The target is the archaeal large ribosomal subunit protein uL23: MKNPHDVIVHPLITEKTVATMERDNILTFIVTMESNKQDIYNAVEELYEVEVEKVSTTVLSSGKKKAYVKLKEEYPADEVATKIGVF

The starting binder is a 122-residue nanobody (VHH): QVQLQESGGGLVQPGGSLRLSCAASGFTSSIYFMYWVRQAPGEGREWVSVILLSRGRTYYADSVKGRFTIARDNVKNTLYLLMDSLKSDDTAVYYCAALEIDDEEEGFTIHWGQGTQVTVSS

Co-folded model of the target and the binder:
């Protein structure tokens, strides 16, 4: 199992990702290129003490990997995001 | 240049009430969250409550739910924390914070106030 800090590079918090977070319960991250969906799934659950419903990834033209992490309904993504700065 | 200044802390008896204020300056539409965090002596930081400015949605830590209310006055650009039914374990320094979205860098900055002391003692 990979160290979560070797998987999650940083969250993406922009006007667009905030809209997606509020609408679809999705947190968005930049992750390492070598990470797979299972690595991301595990890292997010461990770091933020949540349950993940689904992970999707895409590779950006910049060469960075973006992950969309949908949380289970019991874990409002906008609430979880507010705790990122405390950690 | 968001700047945050807390006030309203003090000494209060158990069961008492306080209203904390956080005056914000350096207006920007890019502030997404404003929130309260507290730190008791010898302990780590504890997230307390948040308001999401886009839609006014609020969340509370279980330890304060039903006793504390977060509110914002957009005219005065001031964040409040109304604390009722205070207990001795609410004793802490309370910090106001704001999360600013930086679309140019696809990241964010967290701005912190200097803190205000709340002491609940019999």
């Amino acid at each position: 199992m990979k160290n979560p800090h070797d998987v999650i590079v940083h969250p993406l918090i922009t006007e667009k990702t905030v809209a997606t977070m509020e609408r679809d319960n999705i947190l968005t991250f930049i992750v390492t290129m070598e990470s797979n969906k299972q690595d991301i799934y595990n890292a997010v659950e461990e770091l933020y003490e949540v349950e993940v419903e689904k992970v999707s990834t895409t590779v950006l033209s910049s060469g960075k990997k973006k992950a969309y992490v949908k949380l289970k309904e019991e874990y409002p993504a906008d609430e979880v995001a507010t705790k990122i700065g405390v950690f | 240049q968001v700047q945050l200044q807390e006030s309203g802390g003090g000494l209060v008896q158990p069961g008492g009430s306080l209203r904390l204020s956080c005056a914000a300056s350096g207006f920007t539409s890019s502030i997404y969250f404003m929130y309260w965090v507290r730190q008791a002596p010898g302990e780590g930081r504890e997230w307390v409550s948040v308001i999401l400015l886009s839609r006014g949605r609020t969340y509370y830590a279980d330890s304060v739910k039903g006793r504390f209310t977060i509110a914002r006055d957009n005219v005065k650009n001031t964040l409040y924390l109304l604390m009722d039914s205070l207990k001795s374990d609410d004793t802490a320094v309370y910090y106001c914070a704001a999360l600013e979205i930086d679309d140019e860098e696809e990241g964010f900055t967290i701005h912190w106030g200097q803190g205000t002391q709340v002491t609940v003692s019999s």

The site spans two stretches of the target. One runs from P11 to E22, with a loop around I13 leading into a helix that carries E15, V18, M21 and E22. The other runs from P76 to F87 and is mostly helical, with acidic D78 and E79 followed by a less polar surface around T82, G85 and V86.

At the start, the nanobody's CDR3 lies mainly along the I13 loop, CDR2 faces D78, and CDR1 reaches both stretches. Numbering is sequential along each chain, not by an antibody scheme. All structures and binding outcomes here are computed, and none has been measured. Each variant is compared with the parent sequence, meaning the best design up to that point.

## Variant 1: L99A + I110E

L99A + I110E is predicted to be damaging. In the parent sequence, these CDR3 residues rest against target I13 and G85, respectively. The variant cannot be placed reliably on the target, so its contacts are unknown. Alanine may leave a gap, and glutamate brings a charge to a nonpolar contact, but either edit could be responsible.

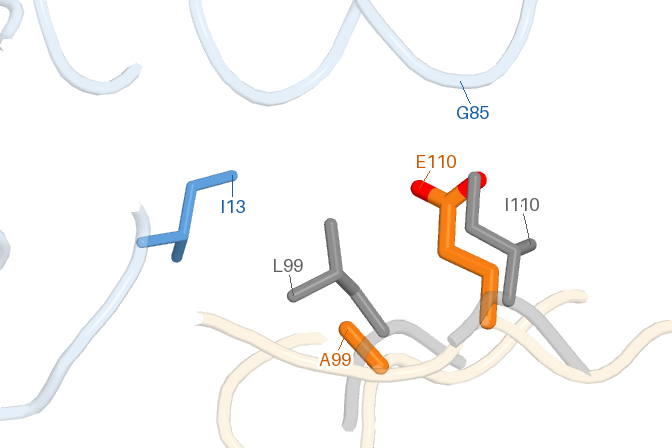
L99A + I110E overlaid on the parent's pose near target I13 and G85, with old side chains gray, new ones orange and target residues blue. Only one of the repeated predictions is pictured each time, with dashes for its possible hydrogen bonds; some don't hold up in repeat predictions, and the text doesn't count them.

## Variant 2: F33L + R57N

The prediction for F33L + R57N is also damaging. Binder F33 in CDR1 sits on target A81 and T82, while R57 in CDR2 forms a salt bridge with target D78. No dependable complex emerges after the edits. Losing the flat ring, the charge pair or both could explain this.

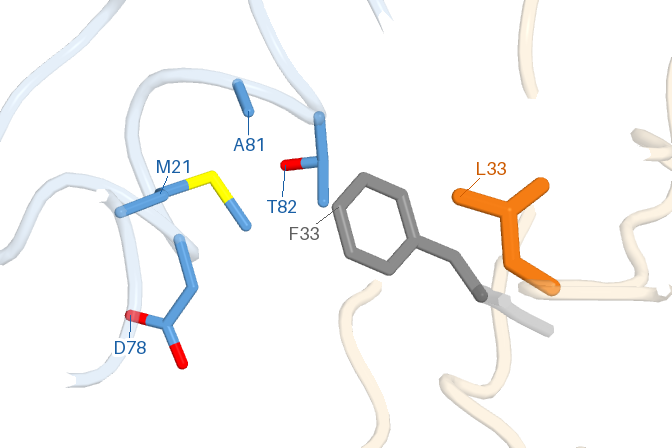
F33L beside target M21, D78, A81 and T82.

## Variant 3: F33D + G107K

Combining F33D + G107K is predicted to be damaging, and leaves the binding mode uncertain. Aspartate replaces the ring on target A81 and T82 with a negative charge that nearby D78 might repel. Binder G107 in CDR3 only grazes target I13, but lysine there could add unwelcome bulk or restrict the loop.

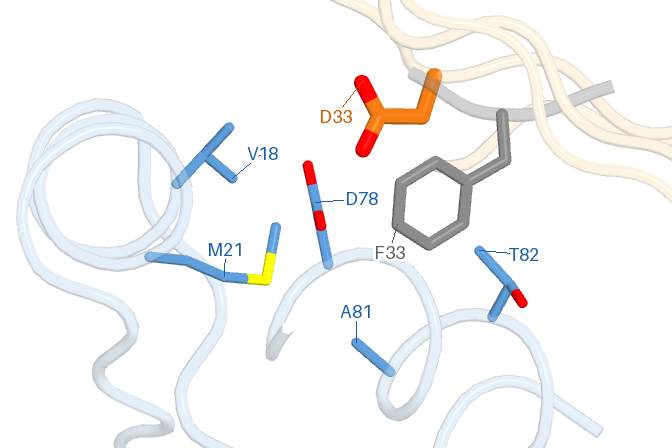
F33D among target V18, M21, D78, A81 and T82.

## Variant 4: F108Y

F108Y is predicted to be tolerated, with essentially no change, so the parent sequence stays. This CDR3 phenylalanine touches target P11 and I13, whereas tyrosine keeps only I13. The retained ring seems sufficient, which suggests that the P11 contact is dispensable.

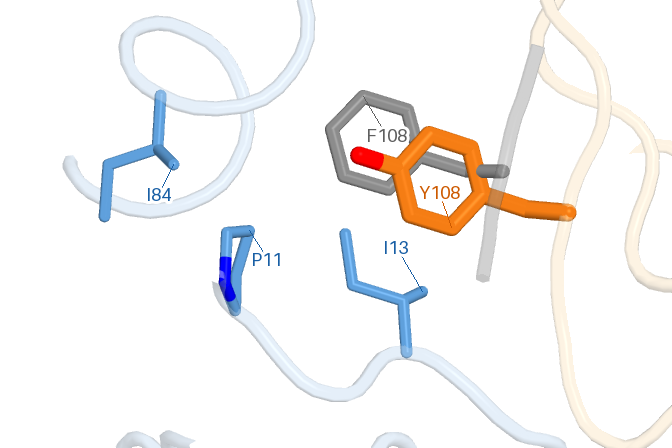
F108Y with target P11, I13 and I84.

## Variant 5: F33I + I101V

F33I + I101V comes out as damaging in the prediction. Before the edits, binder F33 covers target A81 and T82, and I101 in CDR3 lies against target I13 and T14. Afterwards there is no trustworthy placement. Both replacements remain hydrophobic, so shape or reach probably matters at one or both positions.

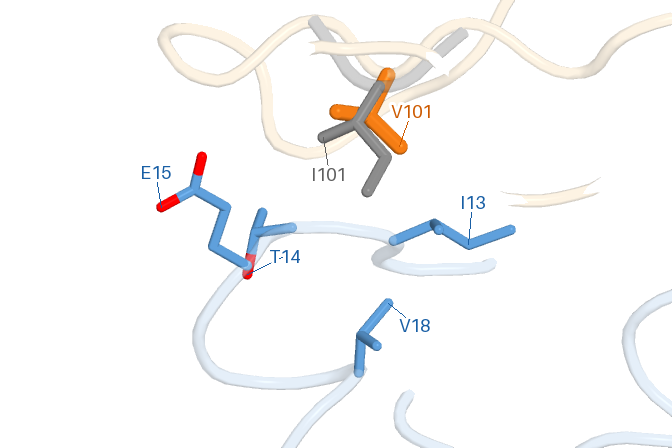
I101V superimposed on the parent's pose, with target I13, T14, E15 and V18.

## Variant 6: F33H

On its own, F33H is predicted to be damaging, which ties an effect directly to binder position 33. The new contacts cannot be assigned. Histidine keeps a flat ring but is smaller and more polar, and so is probably a poorer partner for the methyl groups of target A81 and T82.

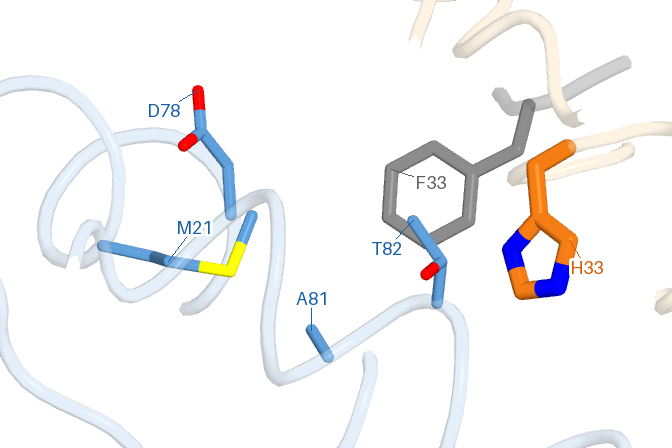
F33H near target M21, D78, A81 and T82.

## Variant 7: F33Y + F108Y

F33Y + F108Y is predicted to be tolerated, about level with the parent sequence, and is not carried forward. Binder Y33 keeps target T82 but lets go of A81, and Y108 again keeps target I13 without P11. Set beside the histidine result, this suggests that a six-membered aromatic ring suits position 33, with or without a hydroxyl.

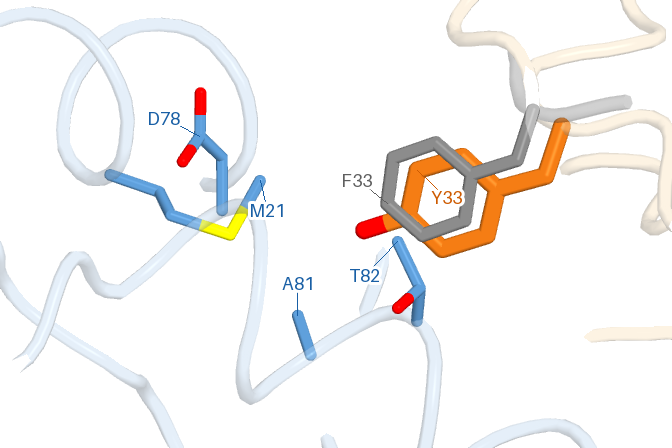
F33Y alongside target M21, D78, A81 and T82.

## Variant 8: V50H + E106I

The pair V50H + E106I is predicted to be damaging. Binder V50 in CDR2 meets target T82, while E106 in CDR3 has no consistent partner in this parent sequence. The variant yields no reliable arrangement. Histidine may crowd T82, although an effect of isoleucine on the CDR3 loop is also possible.

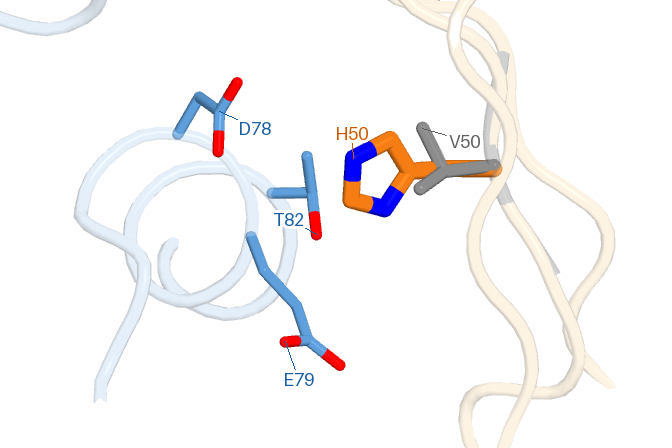
V50H mapped onto the parent's pose near target D78, E79 and T82.

## Variant 9: I101V + G107R

For I101V + G107R, the predicted effect is damaging, with no clear docking geometry. Valine shortens the binder side chain that reaches target I13 and T14, and arginine replaces a glycine lying just within reach of I13. Reduced packing and a disturbed loop are both plausible, and I101V has not been tested alone.

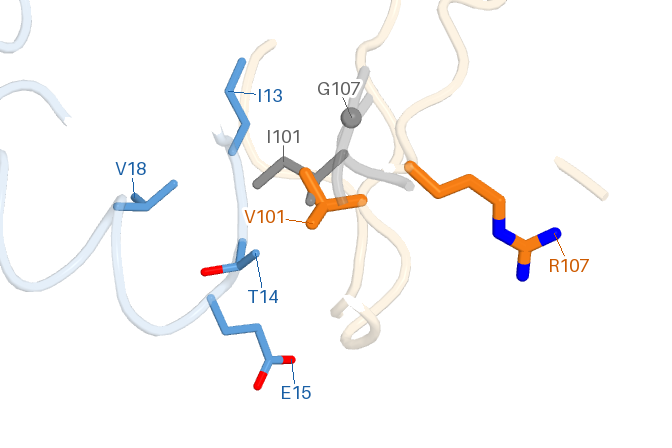
I101V + G107R beside target I13, T14, E15 and V18.

## Variant 10: Y59R + D103R

Y59R + D103R is predicted to be tolerated but neutral, so the parent sequence is kept. In CDR2, R59 trades tyrosine's hydrogen bond to target D78 for a salt bridge, still leans on D78 and E79, and adds P76. In CDR3, R103 turns a like-charge approach to target E15 into a salt bridge.

Elsewhere, target M21 passes from binder Y32 to F33, and framework V37 and W47 pick up target V86 and E79, respectively. These contacts look favorable and do not explain the flat result. Exposed salt bridges may return little more than it costs to strip water from them.

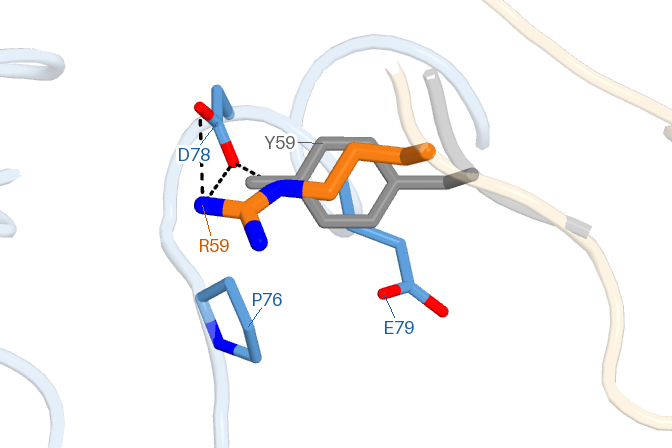
Y59R with target P76, D78 and E79.

## Variant 11: Y32M + I101L

Y32M + I101L is predicted to be damaging. Binder Y32 in CDR1 lies across target V18 and M21 and hydrogen bonds to E22, a combination methionine cannot reproduce. Leucine at binder position 101 also moves the side-chain branch next to target I13 and T14. Either could matter, and the variant's placement is too uncertain to inspect.

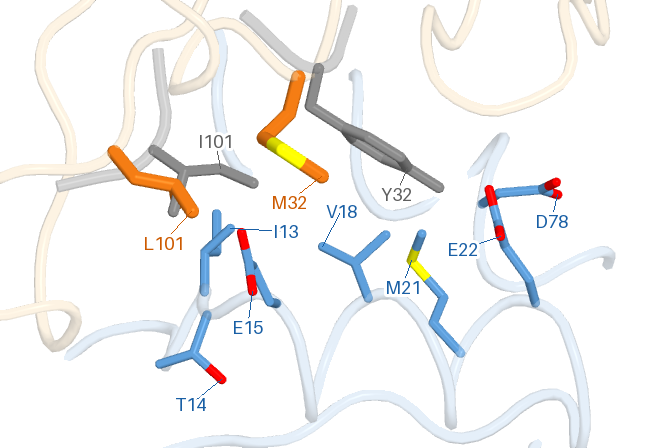
Y32M + I101L among target I13, T14, E15, V18, M21, E22 and D78.

## Variant 12: G107N + I110N

Together, G107N + I110N are predicted to be damaging, and no settled complex results. The original binder residues brush target I13 and cover G85, respectively. Asparagine may be too polar for position 110 or less suited than glycine to the backbone at 107.

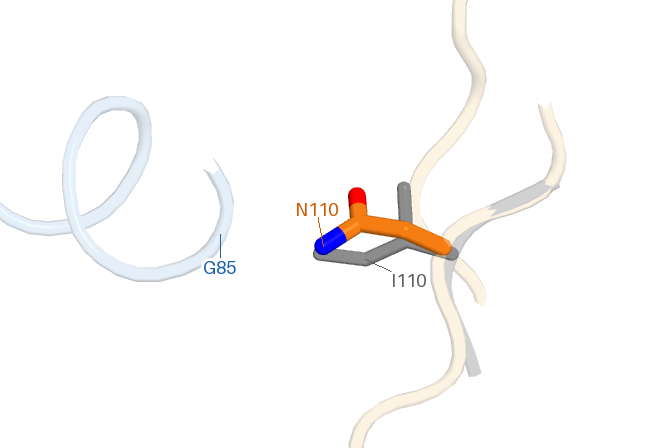
I110N overlaid on the parent's pose at target G85.

## Variant 13: Y35V + F108W

Y35V + F108W is predicted to be strongly advantageous and becomes the parent sequence. Binder W108 holds the same target residues as phenylalanine, P11 and I13, with a larger ring. In CDR1, V35 only skims target V86, which tyrosine had contacted fully.

The neighbors adjust. Binder F33 and W112 now reach target V86, W47 gains target E79 while losing V86, and Y32 loses its hydrogen bond to target E22. A smaller residue at 35 may let the target helix seat differently, while tryptophan may bury more of I13. Neither edit can take sole credit.

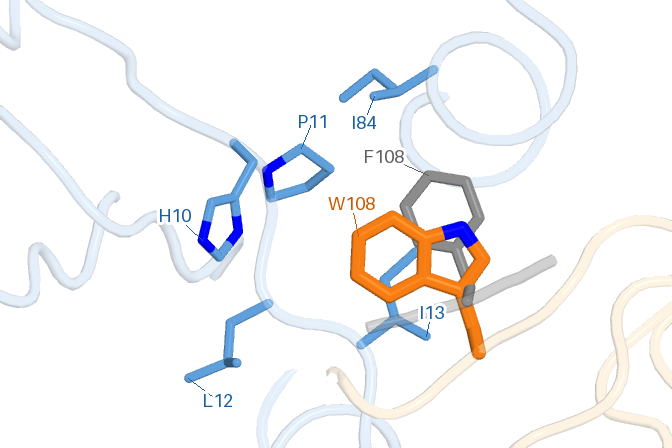
F108W against target H10, P11, L12, I13 and I84.

## Variant 14: L52I + R55N

Adding L52I + R55N is predicted to be advantageous, and both CDR2 edits join the parent sequence. Binder I52 touches target D78 as leucine did. R55 had no stable partner, whereas N55 lies against target E22 and hydrogen bonds to both E22 and D78. A short amide may fit between these acids better than a long arginine, though the isoleucine could also contribute.

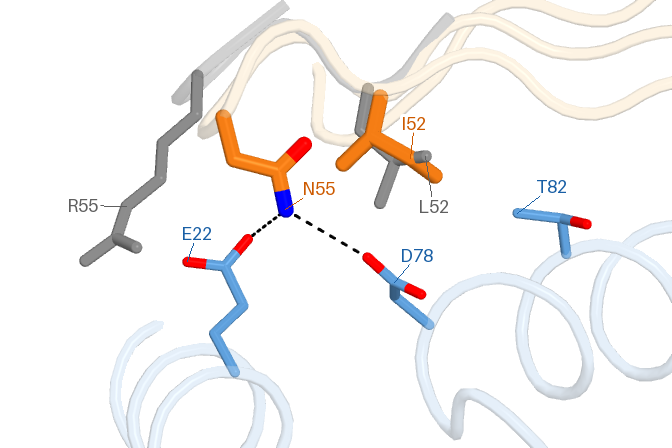
L52I + R55N with target E22, D78 and T82.

## Variant 15: V50T + S54G

V50T + S54G is predicted to be severely damaging. Binder T50 keeps valine's contact with target T82 and adds a hydrogen bond, but G54 loses serine's bond to target E22. The hydrogen bonds from binder W47 to target T82 and from binder N55 to target D78 also disappear, although W108 gains target L12.

Threonine may compete with W47 for T82, or glycine may loosen CDR2. A new hydrogen bond has to be weighed against what is lost around it.

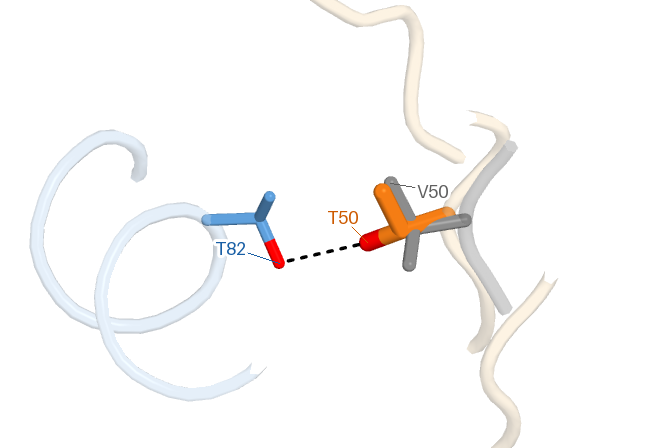
V50T next to target T82.

## Variant 16: L99F

The single edit L99F is predicted to be advantageous and is carried forward. Leucine touched target I13, whereas phenylalanine lies over G85 and V86. Glycine leaves a flat patch on a helix, which plausibly suits an aromatic ring.

Binder Y32 also regains its hydrogen bond to target E22 and presses against it, and V35 closes on target V86. The gains apparently outweigh the loss of binder F33's contact with V86, and of the contact and hydrogen bond that I52 and N55 made with target D78.

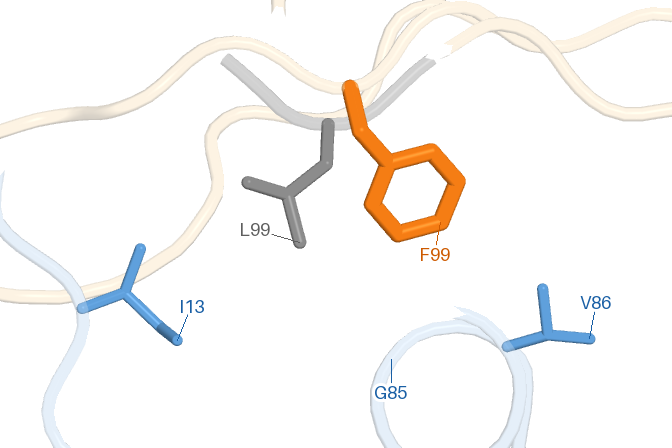
L99F with target I13, G85 and V86.

## Variant 17: G107D

G107D alone is predicted to be severely damaging. In the current parent sequence, binder G107 makes a main-chain hydrogen bond with the backbone of target I13. The aspartate variant has no credible placement. Glycine probably permits a close approach or a backbone conformation that a side chain obstructs, which would also fit the earlier variants carrying lysine, arginine and asparagine here.

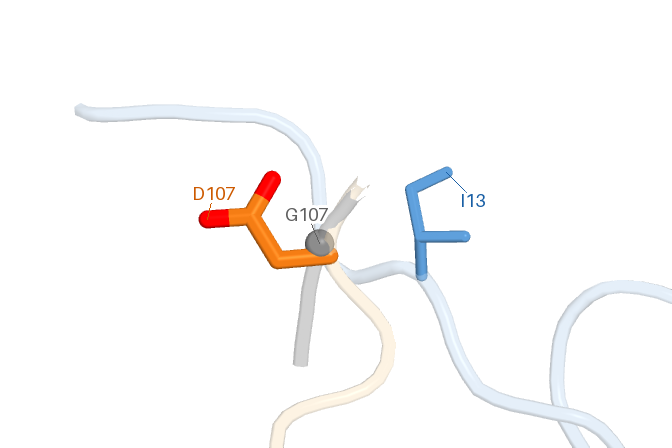
G107D superimposed on the parent's pose beside target I13.

## Variant 18: E106S + G107V

The prediction for E106S + G107V is likewise severely damaging, with the complex left unresolved. In this parent sequence, binder E106 lies along target L12 and T14, and both edited positions hydrogen bond to target I13, backbone to backbone. Losing glycine may be enough to explain the result, but shortening E106 could add to it.

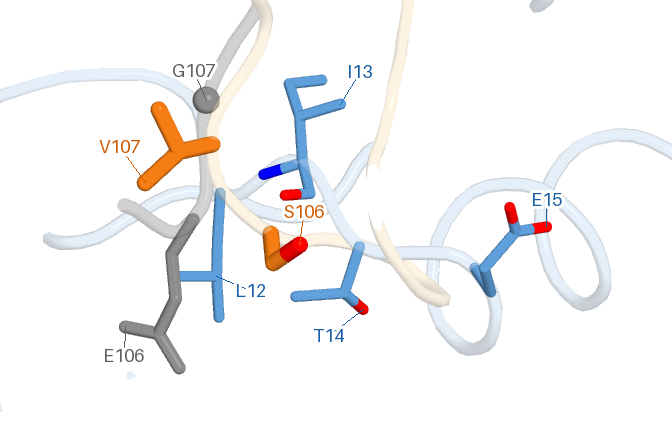
E106S + G107V placed on the parent's pose along target L12, I13, T14 and E15.

## Variant 19: Y32L + S54K

Y32L + S54K is predicted to be highly damaging. Binder Y32 covers target V18, M21 and E22 and hydrogen bonds to E22, while S54 has only a marginal contact with that glutamate. No reliable new contacts are available. Leucine lacks both the ring and the hydroxyl, and lysine may be too long for its position despite the nearby acids.

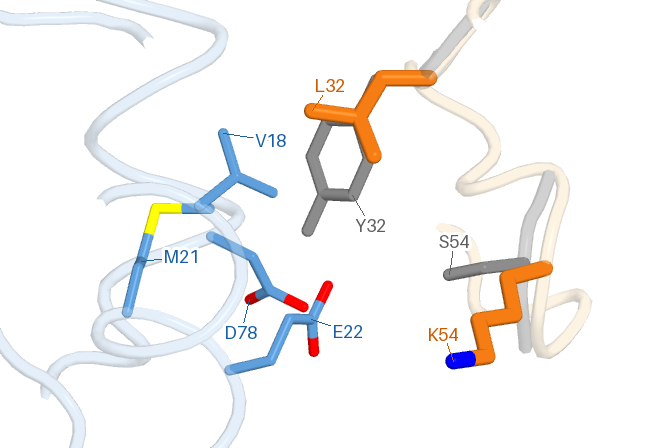
Y32L + S54K overlaid on the parent's pose near target V18, M21, E22 and D78.

## The resulting design

The best design is variant 16, which carries Y35V + L52I + R55N + L99F + F108W and is predicted to be far better than the start, with a confidently modelled interface.

Its sequence is: QVQLQESGGGLVQPGGSLRLSCAASGFTSSIYFMVWVRQAPGEGREWVSVIILSNGRTYYADSVKGRFTIARDNVKNTLYLLMDSLKSDDTAVYYCAAFEIDDEEEGWTIHWGQGTQVTVSS

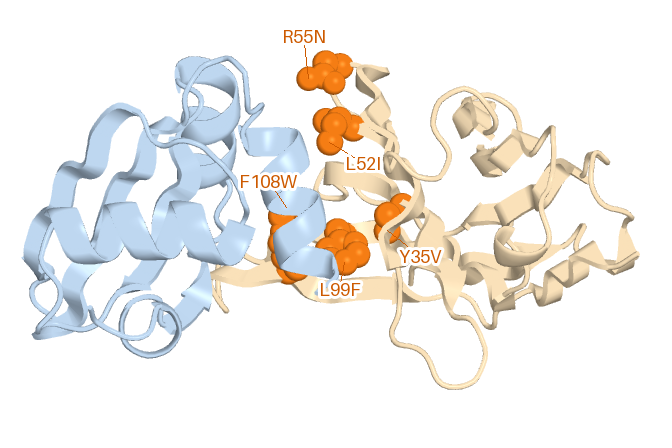
The whole final complex, with the target pale blue, the binder pale orange and side chains that differ from the start as orange spheres.

## What this target wants

Along the target's I13 loop, the predictions favor backbone pairing through binder E106 and G107, with glycine kept at 107. Around this they favor isoleucine at 101 and an aromatic residue at 108, where tryptophan does best in combination with V35.

Over target T82, G85 and V86, they favor a largely hydrophobic binder face: phenylalanine at 99, phenylalanine or tyrosine at 33, valines at 35 and 50, and framework V37 and W47. At the target's acidic E22 and D78, the modelled partners are binder Y32, R57 and Y59, which supply hydrogen bond donors and a positive charge. The I52 and N55 pair is also favored, although its contacts do not persist in the final model.

The predictions argue most directly against replacing binder G107 or putting a smaller, polar residue at 33. Paired edits also caution against removing the Y32 ring or making positions 50 and 110 polar. Extra positive charge brings no predicted gain in the variants that add it, so even at this acidic site, shape and backbone fit appear to come first.